The starting design was a 65-residue minibinder, modelled with its first and third helices lying against strands and loops of a serine protease from Paenibacillus.

Target sequence: MNRLFRLAADERIANRAEPNMMTHGTVRRLEEEAGVEEQPLVFPIRERNAVEYVDYMDRPMPLLSDRVKRLIELYMPELRWRPVILTDMKRERQEVYWMTSLPRLSCLSPDSEFHKDGGLKRLVLEGKRNYRPLFQVDGIRERVWIVNLALAESLLRRDVYGVHFIEIELDQKLGHEFDAE

Starting design: MSMYAKKVIEYFKDQGYKVKDLKELEEKLKGYSIKLNNSKYFSIKEVAEIQMKILRIIKQNLVPA

Here is the predicted structure of the unmutated complex.
Amino acid sequence: MNRLFRLAADERIANRAEPNMMTHGTVRRLEEEAGVEEQPLVFPIRERNAVEYVDYMDRPMPLLSDRVKRLIELYMPELRWRPVILTDMKRERQEVYWMTSLPRLSCLSPDSEFHKDGGLKRLVLEGKRNYRPLFQVDGIRERVWIVNLALAESLLRRDVYGVHFIEIELDQKLGHEFDAE
Amino acid sequence: MSMYAKKVIEYFKDQGYKVKDLKELEEKLKGYSIKLNNSKYFSIKEVAEIQMKILRIIKQNLVPA
């Protein structure tokens, strides 16, 4: 039985570090380059009175801590990573984060529901197929990253900070026996 | 001057500072700028260390605008 989880930022941590000075056009270009360009990116962090460094940031783009990146590499050694250095210039502190381009999988169940404007209302994925340990759902406007049970449990065992795992509804009547990715 | 140094200077300019002596600063940063322009030969930790040195040197060369 598949069990899949959305990897989500913990919104209760309001003072988490986030990169500053990003436009949507810049973010989109950087995401497209994540698996190709190797030169490090550097961004100041958003100004805050106290800053917490979490293991996953989703805004404006997905960034993973070094320890989460190293764990993911055990499950998906084929991923390519670009380092992103977040710098707190006032406190003279910097932290290395990583960005990557995940495989996109067309796995929506017909049971998925969308608002009239095209926004996702209810996400349902195919239940009878093999899934990669980590992937992005294709065919929706929202950025949804999915982890399988094995990877989710490995991350939880390491006490990752600032991350939520939200179990995804699966359609048990539909799916592929093999992932063509 | 490296792109990183330019970003640092711009950040502090927005905070109400300016570089006291740009020529002197450029001379102090010359070796570090060369290293960053060749950053593919260094580990990410080495790049981060060079950037921290640049940041500290720039901060020592700032005055209120």
């Amino acid at each position: 039985m598949n069990r899949l989880f959305r990897l989500a930022a913990d919104e209760r941590i309001a003072n988490r570090a986030e990169p500053n000075m990003m436009t949507h056009g810049t973010v989109r270009r950087l995401e497209e380059e994540a698996g190709v360009e190797e030169q490090p990116l550097v961004f100041p962090i958003r100004e805050r009175n106290a800053v917490e460094y979490v293991d996953y940031m989703d805004r404006p783009m997905p960034l993973l801590s070094d320890r989460v990146k190293r764990l993911i590499e055990l499950y998906m050694p084929e991923l390519r990573w670009r380092p992103v250095i977040l710098t707190d210039m006032k406190r003279e502190r910097q932290e290395v984060y990583w960005m990557t381009s995940l495989p996109r999988l067309s796995c929506l169940s017909p049971d998925s529901e969308f608002h009239k404007d095209g926004g996702l209302k209810r996400l349902v994925l195919e239940g009878k197929r093999n899934y990669r340990p980590l992937f992005q759902v294709d065919g929706i406007r929202e950025r949804v990253w999915i982890v399988n049970l094995a990877l989710a449990e490995s991350l939880l065992r390491r006490d990752v900070y600032g991350v939520h795992f939200i179990e995804i509804e699966l359609d048990q009547k539909l799916g592929h026996e093999f992932d063509a990715e | 001057m490296s792109m990183y140094a330019k970003k640092v200077i711009e950040y502090f300019k927005d905070q109400g500072y300016k570089v006291k002596d740009l020529k002197e600063l450029e001379e102090k940063l010359k070796g570090y700028s060369i290293k960053l322009n060749n950053s593919k030969y260094f580990s990410i930790k080495e790049v981060a260390e060079i950037q921290m040195k640049i940041l500290r040197i720039i901060k020592q060369n700032l005055v209120p605008a």

On binder helix 1, Tyr4 and Lys7 met target Val42, while Val8, Tyr11 and Phe12 gathered around target Met89. Helix 3 ran from a hydrophobic patch around target Ile85, past Gln94, to Glu92. Nothing here was measured: every structure and outcome is a prediction. Each candidate was made from, and compared with, the best design up to that point, called the working design.

## Candidate 1: Positions 7 and 55

Lys7 to Thr together with Leu55 to Ser scored far below the starting design. Lys7 had hydrogen-bonded to the backbone of target Val42, and Leu55 had rested against target Met89 and Glu92. Shorter side chains may have fallen short of these partners, but the candidate had no reliable placement, and neither substitution was tested alone.

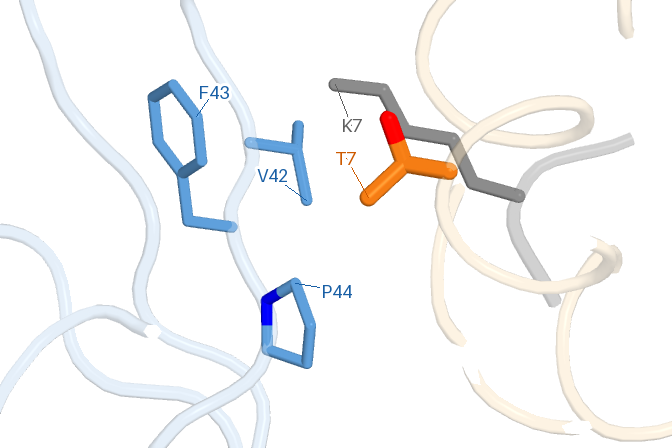
Lys7 to Thr, with the old side chain gray, the new one orange, and target Val42, Phe43 and Pro44 blue. These views use one predicted model apiece and draw its polar contacts as dashes; the description keeps to bonds found in a majority of the models.

## Candidate 2: Position 59

Lys59 to Met, on helix 3, was predicted to be very harmful. The lysine had formed a salt bridge with target Glu92 and a hydrogen bond to the backbone of Met89. Methionine has similar length but no charged amine, which may explain why the modelled complex became uncertain.

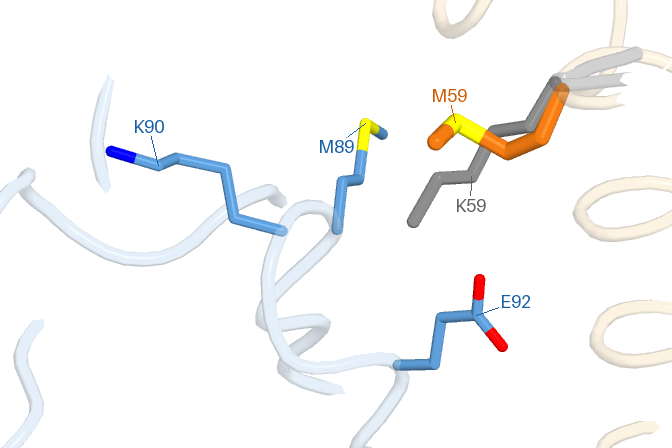
Lys59 to Met, laid onto the earlier pose beside target Met89, Lys90 and Glu92.

## Candidate 3: Positions 11 and 49

Pairing Tyr11 to Ile with Glu49 to Thr was far inferior by the score. Tyr11 had hydrogen-bonded to target Glu47 and leaned on Met89, whereas Glu49 had only grazed target Gln94. That made position 11 the likelier cause, though no dependable structure emerged to check.

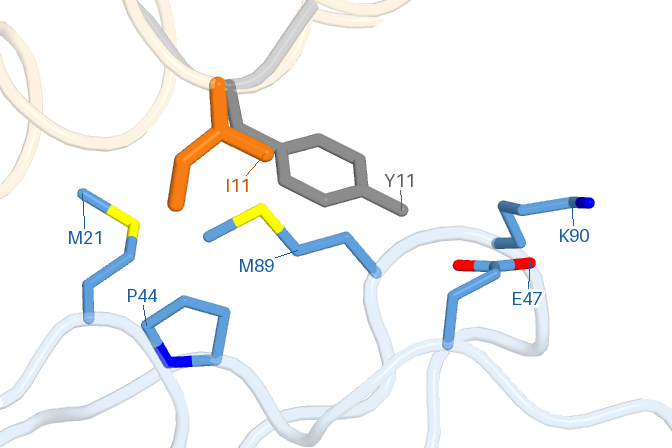
Tyr11 to Ile, laid onto the earlier pose near target Pro44, Glu47 and Met89.

## Candidate 4: Position 59

Lys59 to Glu was expected to hurt greatly. It replaced the salt-bridge partner of target Glu92 with another acid, and the binder's position became unclear. Repulsion was plausible, but since neutral methionine also fared badly, losing the positive charge was the simpler explanation.

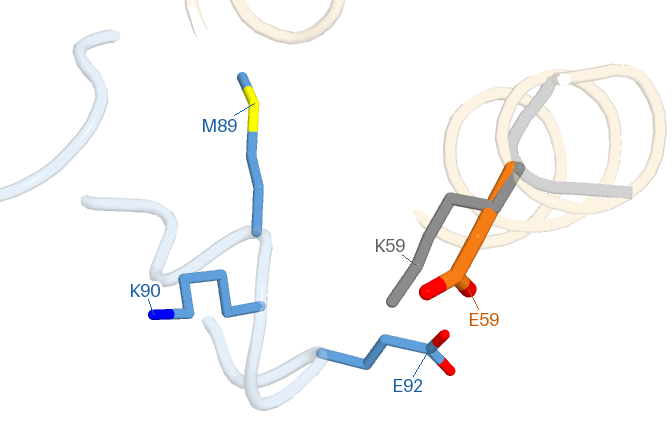
Lys59 to Glu, overlaid on the earlier pose with target Met89, Lys90 and Glu92.

## Candidate 5: Position 11

Tyr11 to Met scored far below the working design. Methionine could in principle pack against target Met89, but it lacks the hydroxyl that had reached Glu47. No trustworthy arrangement resulted, suggesting that hydrophobic contact alone was insufficient here.

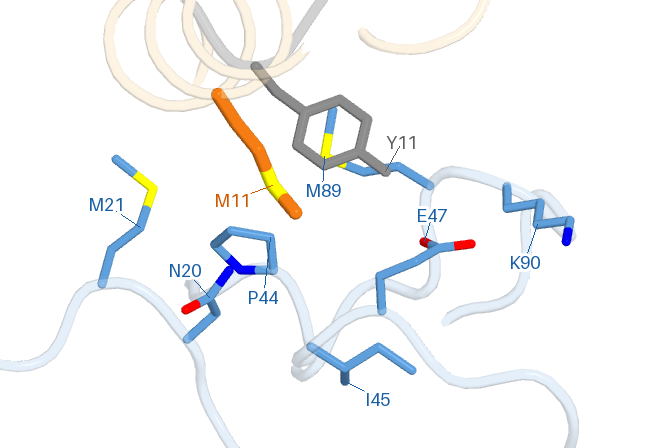
Tyr11 to Met among target Asn20, Ile45, Glu47 and Met89.

## Candidate 6: Position 11

Tyr11 to Lys was predicted to be strongly harmful. A salt bridge to target Glu47 might seem a natural replacement for the tyrosine's hydrogen bond, yet the binder found no settled position. Target Lys90 also lay nearby and may have made a positive charge unwelcome.

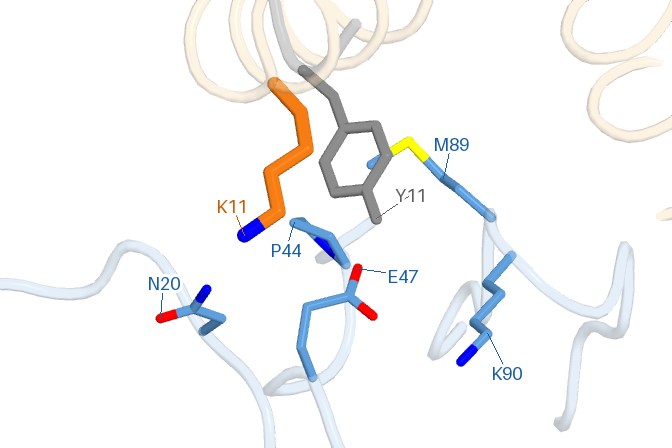
Tyr11 to Lys near target Glu47, Met89 and Lys90.

## Candidate 7: Position 8

Val8 to Leu, on helix 1, was much inferior by the score. Valine had sat against target Met89. Leucine is also hydrophobic but reaches farther, so crowding was a possible cause, although the complex was too uncertain to show it.

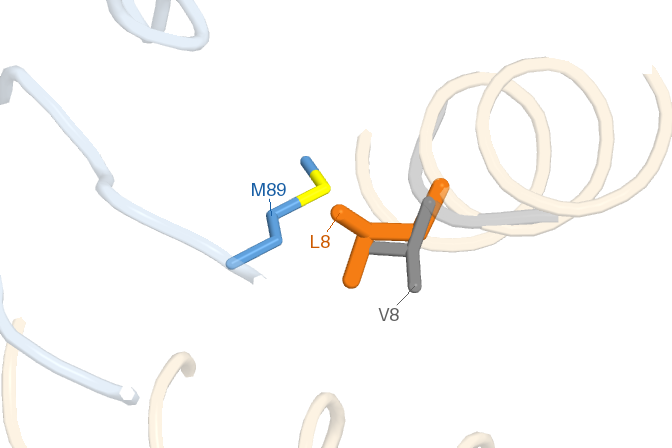
Val8 to Leu, laid onto the earlier pose beside target Met89.

## Candidate 8: Position 8

With Val8 to Glu, the design scored far lower. A charged group replaced the nonpolar contact with target Met89, and no reliable fit was found. Together with leucine, this suggested a site suited to a compact hydrophobic residue.

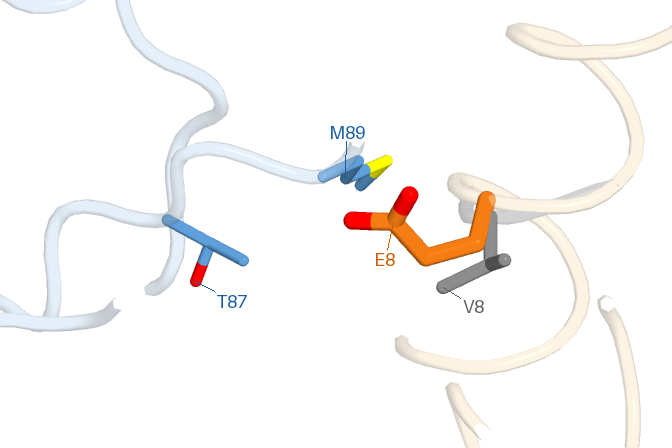
Val8 to Glu, overlaid on the earlier pose with target Thr87 and Met89.

## Candidate 9: Position 4

Tyr4 to Phe was predicted to be harmless, though no better. Either ring lay against target Val42, so the hydroxyl appeared dispensable. Binder Gln51 gained a hydrogen bond to target Gln94 without evident benefit, and the substitution was not kept.

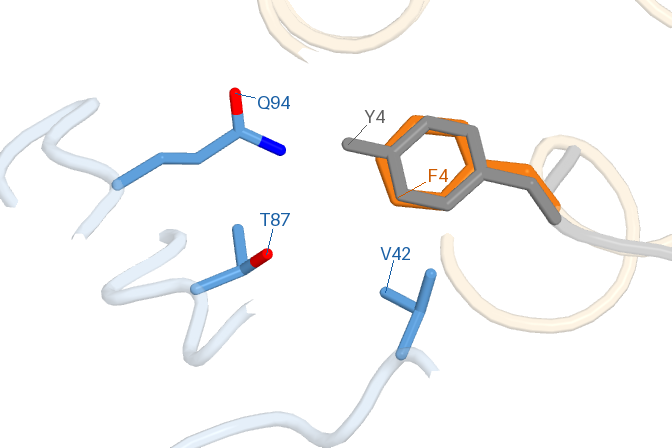
Tyr4 to Phe with target Val42, Thr87 and Gln94.

## Candidate 10: Position 48

Ala48 to His, on helix 3, was expected to hurt. Alanine had made a backbone hydrogen bond to target Gln94. Such a bond needs no particular side chain, but histidine's rigid, polar ring may have fitted poorly beside it. The new contacts could not be established, and the starting design remained the working design.

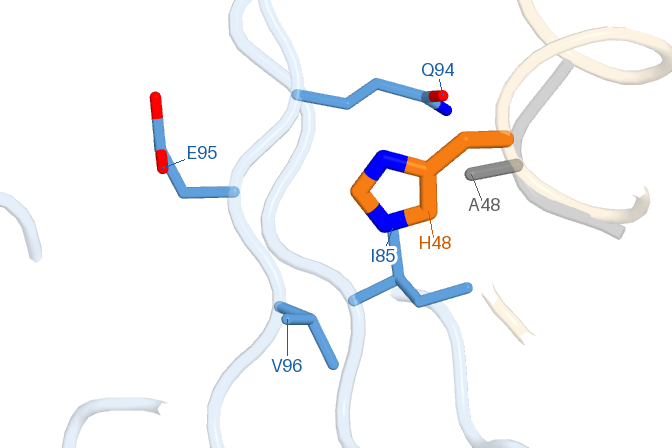
Ala48 to His beside target Ile85, Gln94, Glu95 and Val96.

## Candidate 11: Position 51

Gln51 to Ser, on helix 3, scored far above the working design and replaced it. Glutamine had only brushed target Val42, Ile85 and Gln94, whereas serine nestled against Val42 and hydrogen-bonded to Gln94. Binder Tyr4 also gained packing against target Phe43, Pro44 and Thr87, while helix 3 gave up some contact with Pro40, Glu92 and Arg93. The smaller residue probably let the binder settle differently, so that shortening one side chain improved the fit of another.

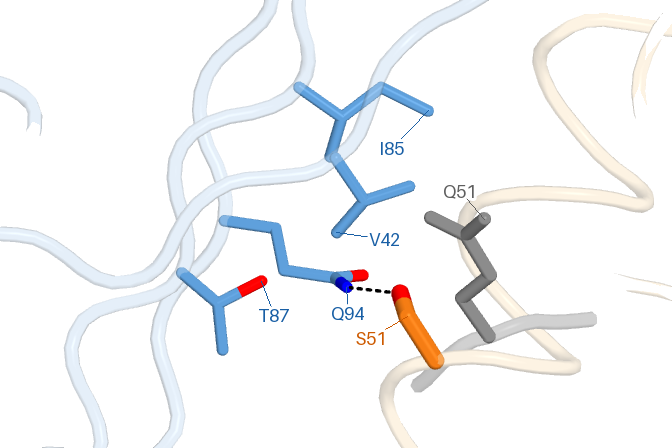
Gln51 to Ser among target Val42, Ile85, Thr87 and Gln94.

## Candidate 12: Positions 7 and 12

Lys7 to Gln with Phe12 to Tyr was predicted to be helpful, and both were carried forward. Lys7 had by then rested on target Pro44. Glutamine kept that contact and reached target Met21, packing against it and hydrogen-bonding to its backbone, and binder Glu10 also met Met21. Tyr12 only skimmed target Met89, where phenylalanine had packed. The new reach toward the Met21 loop could explain the gain, but neither substitution could be credited separately.

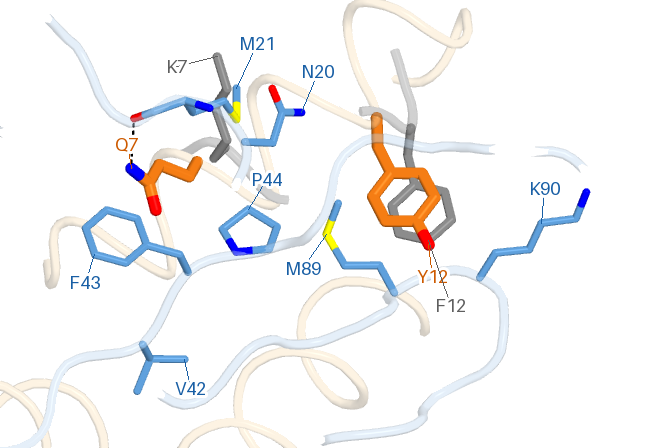
Lys7 to Gln and Phe12 to Tyr near target Met21, Pro44, Met89 and Lys90.

## Candidate 13: Position 15

Gln15 to Glu scored about level with the working design and was set aside. Neither residue at this helix 1 position made lasting contact with the target. The hydrogen bond from binder Tyr11 to target Glu47 disappeared at no apparent cost.

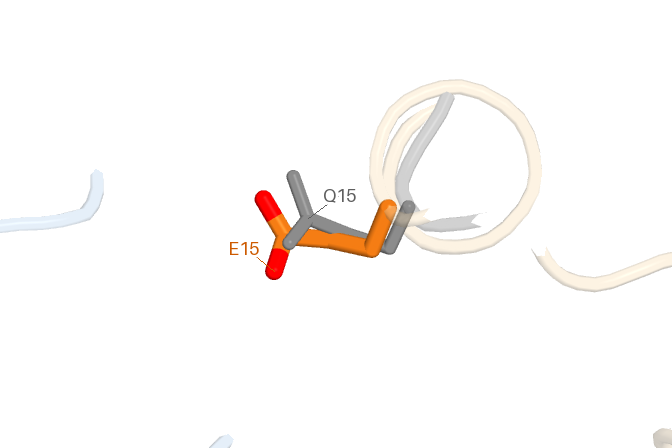
Gln15 to Glu, with no target residue close enough to be drawn.

## Candidate 14: Positions 44 and 52

Ile44 to Val combined with Met52 to Arg was far inferior by the score. Valine still touched target Pro83, Ile85 and Val96 but no longer reached Trp98. Arginine hydrogen-bonded to target Gln94, yet lost methionine's packing against Glu92 and formed no salt bridge in exchange. Binder Lys59 also lost its bond to the backbone of target Met89. Reduced packing along helix 3 was a plausible cause, and either substitution or both could have been responsible.

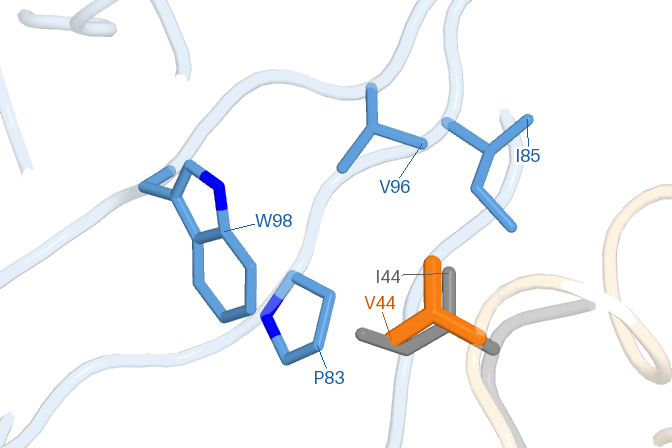
Ile44 to Val against target Pro83, Ile85, Val96 and Trp98.

## Candidate 15: Position 11

Tyr11 to Gln was superior by the score and joined the working design. Glutamine stayed against target Met89 and traded the contacts with Glu47 for hydrogen bonds to Asn20 and the backbone of Ile45. Along helix 1, Tyr4 gained a hydrogen bond to target Thr87, Gln7 reached target Phe43, and Val8 reached target Pro44, although Lys59 let go of the target's Met89 backbone.

A neutral amide can both donate and accept hydrogen bonds, which may have suited these loops better than isoleucine, methionine or lysine did. Those were tested in the starting design, however, so the comparison was indirect.

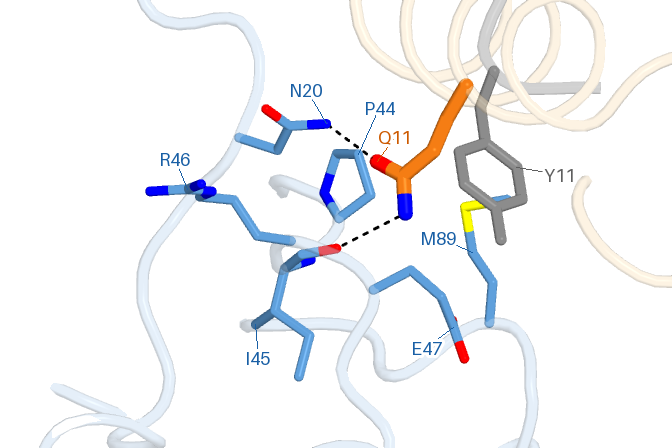
Tyr11 to Gln among target Asn20, Ile45, Glu47 and Met89.

## Candidate 16: Position 40

Lys40 to Arg, in a binder loop, was expected neither to help nor to hurt. Both long, positive side chains lay against target Gln39, and arginine added no new interaction. Lysine stayed.

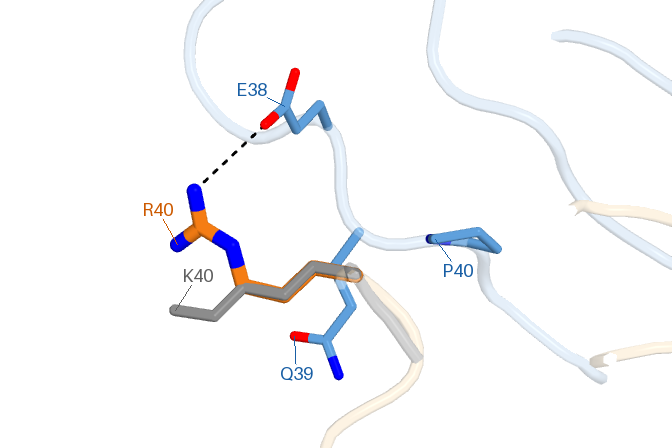
Lys40 to Arg beside target Glu38, Gln39 and Pro40.

## Candidate 17: Position 48

Ala48 to Ile left the score essentially unchanged and was not adopted. Isoleucine kept alanine's contact with target Ile85 and packed against Gln94, but the backbone hydrogen bond was gone, and binder Ile44 lost touch with target Ile85 and Val96. Gains and losses may have cancelled. Size alone therefore seemed an incomplete explanation for histidine's result in the starting design.

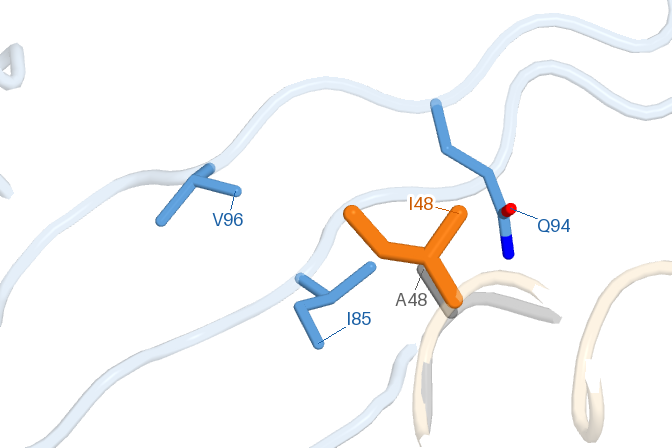
Ala48 to Ile with target Ile85, Gln94 and Val96.

## Candidate 18: Position 4

Tyr4 to Phe, now tested where the hydroxyl had a partner, was predicted to be neutral. The ring kept its contacts with target Val42, Phe43, Pro44 and Thr87 but lost the hydrogen bond to Thr87. Binder Val8 slipped off target Pro44, while binder Lys59 regained its bond to the Met89 backbone. Both tests pointed to the ring as the useful part, and tyrosine was retained.

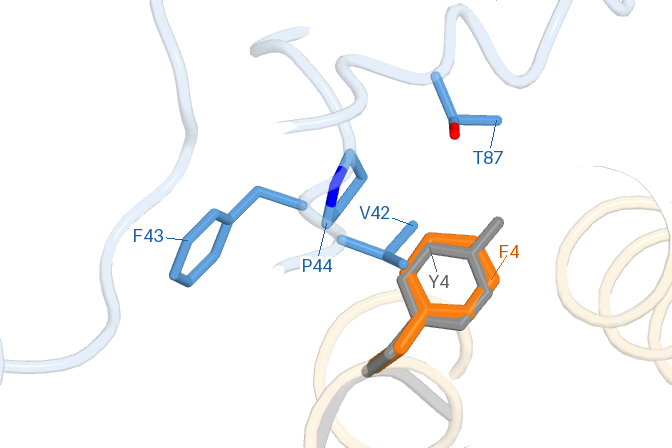
Tyr4 to Phe against target Val42, Phe43, Pro44 and Thr87.

## The resulting design

Candidate 15 was the best overall, carrying Lys7 to Gln, Tyr11 to Gln, Phe12 to Tyr and Gln51 to Ser. It scored far above the start, and its interface was predicted with confidence.

Final design: MSMYAKQVIEQYKDQGYKVKDLKELEEKLKGYSIKLNNSKYFSIKEVAEISMKILRIIKQNLVPA

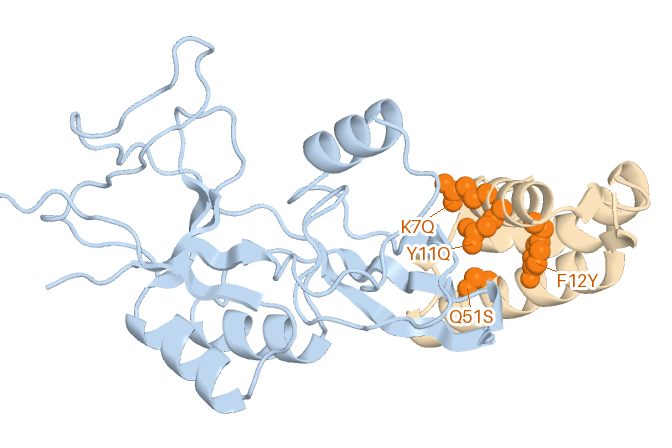
The final complex, with the target pale blue, the binder pale orange, and side chains that differ from the start as orange spheres.

On helix 1, the predictions favored an aromatic ring at position 4 over target Val42 to Pro44, and a compact valine at 8 against target Met89. Glutamine did best at 11, bonding to target Asn20 and Ile45. Gln7 and Tyr12, which ended up against target Met21 and Met89 respectively, were supported only as a pair.

On helix 3, they favored a small polar residue at 51 beside target Gln94 and a positive charge at 59 facing Glu92, which binder Arg56 also engaged. Binder Ile44, Met52 and Leu55 supplied hydrophobic packing, though each was changed only alongside another residue. Alanine sufficed at 48.

The substitutions to avoid, by these predictions, were leucine or glutamate at 8, methionine or lysine at 11, histidine at 48, and those that removed or reversed the charge at 59.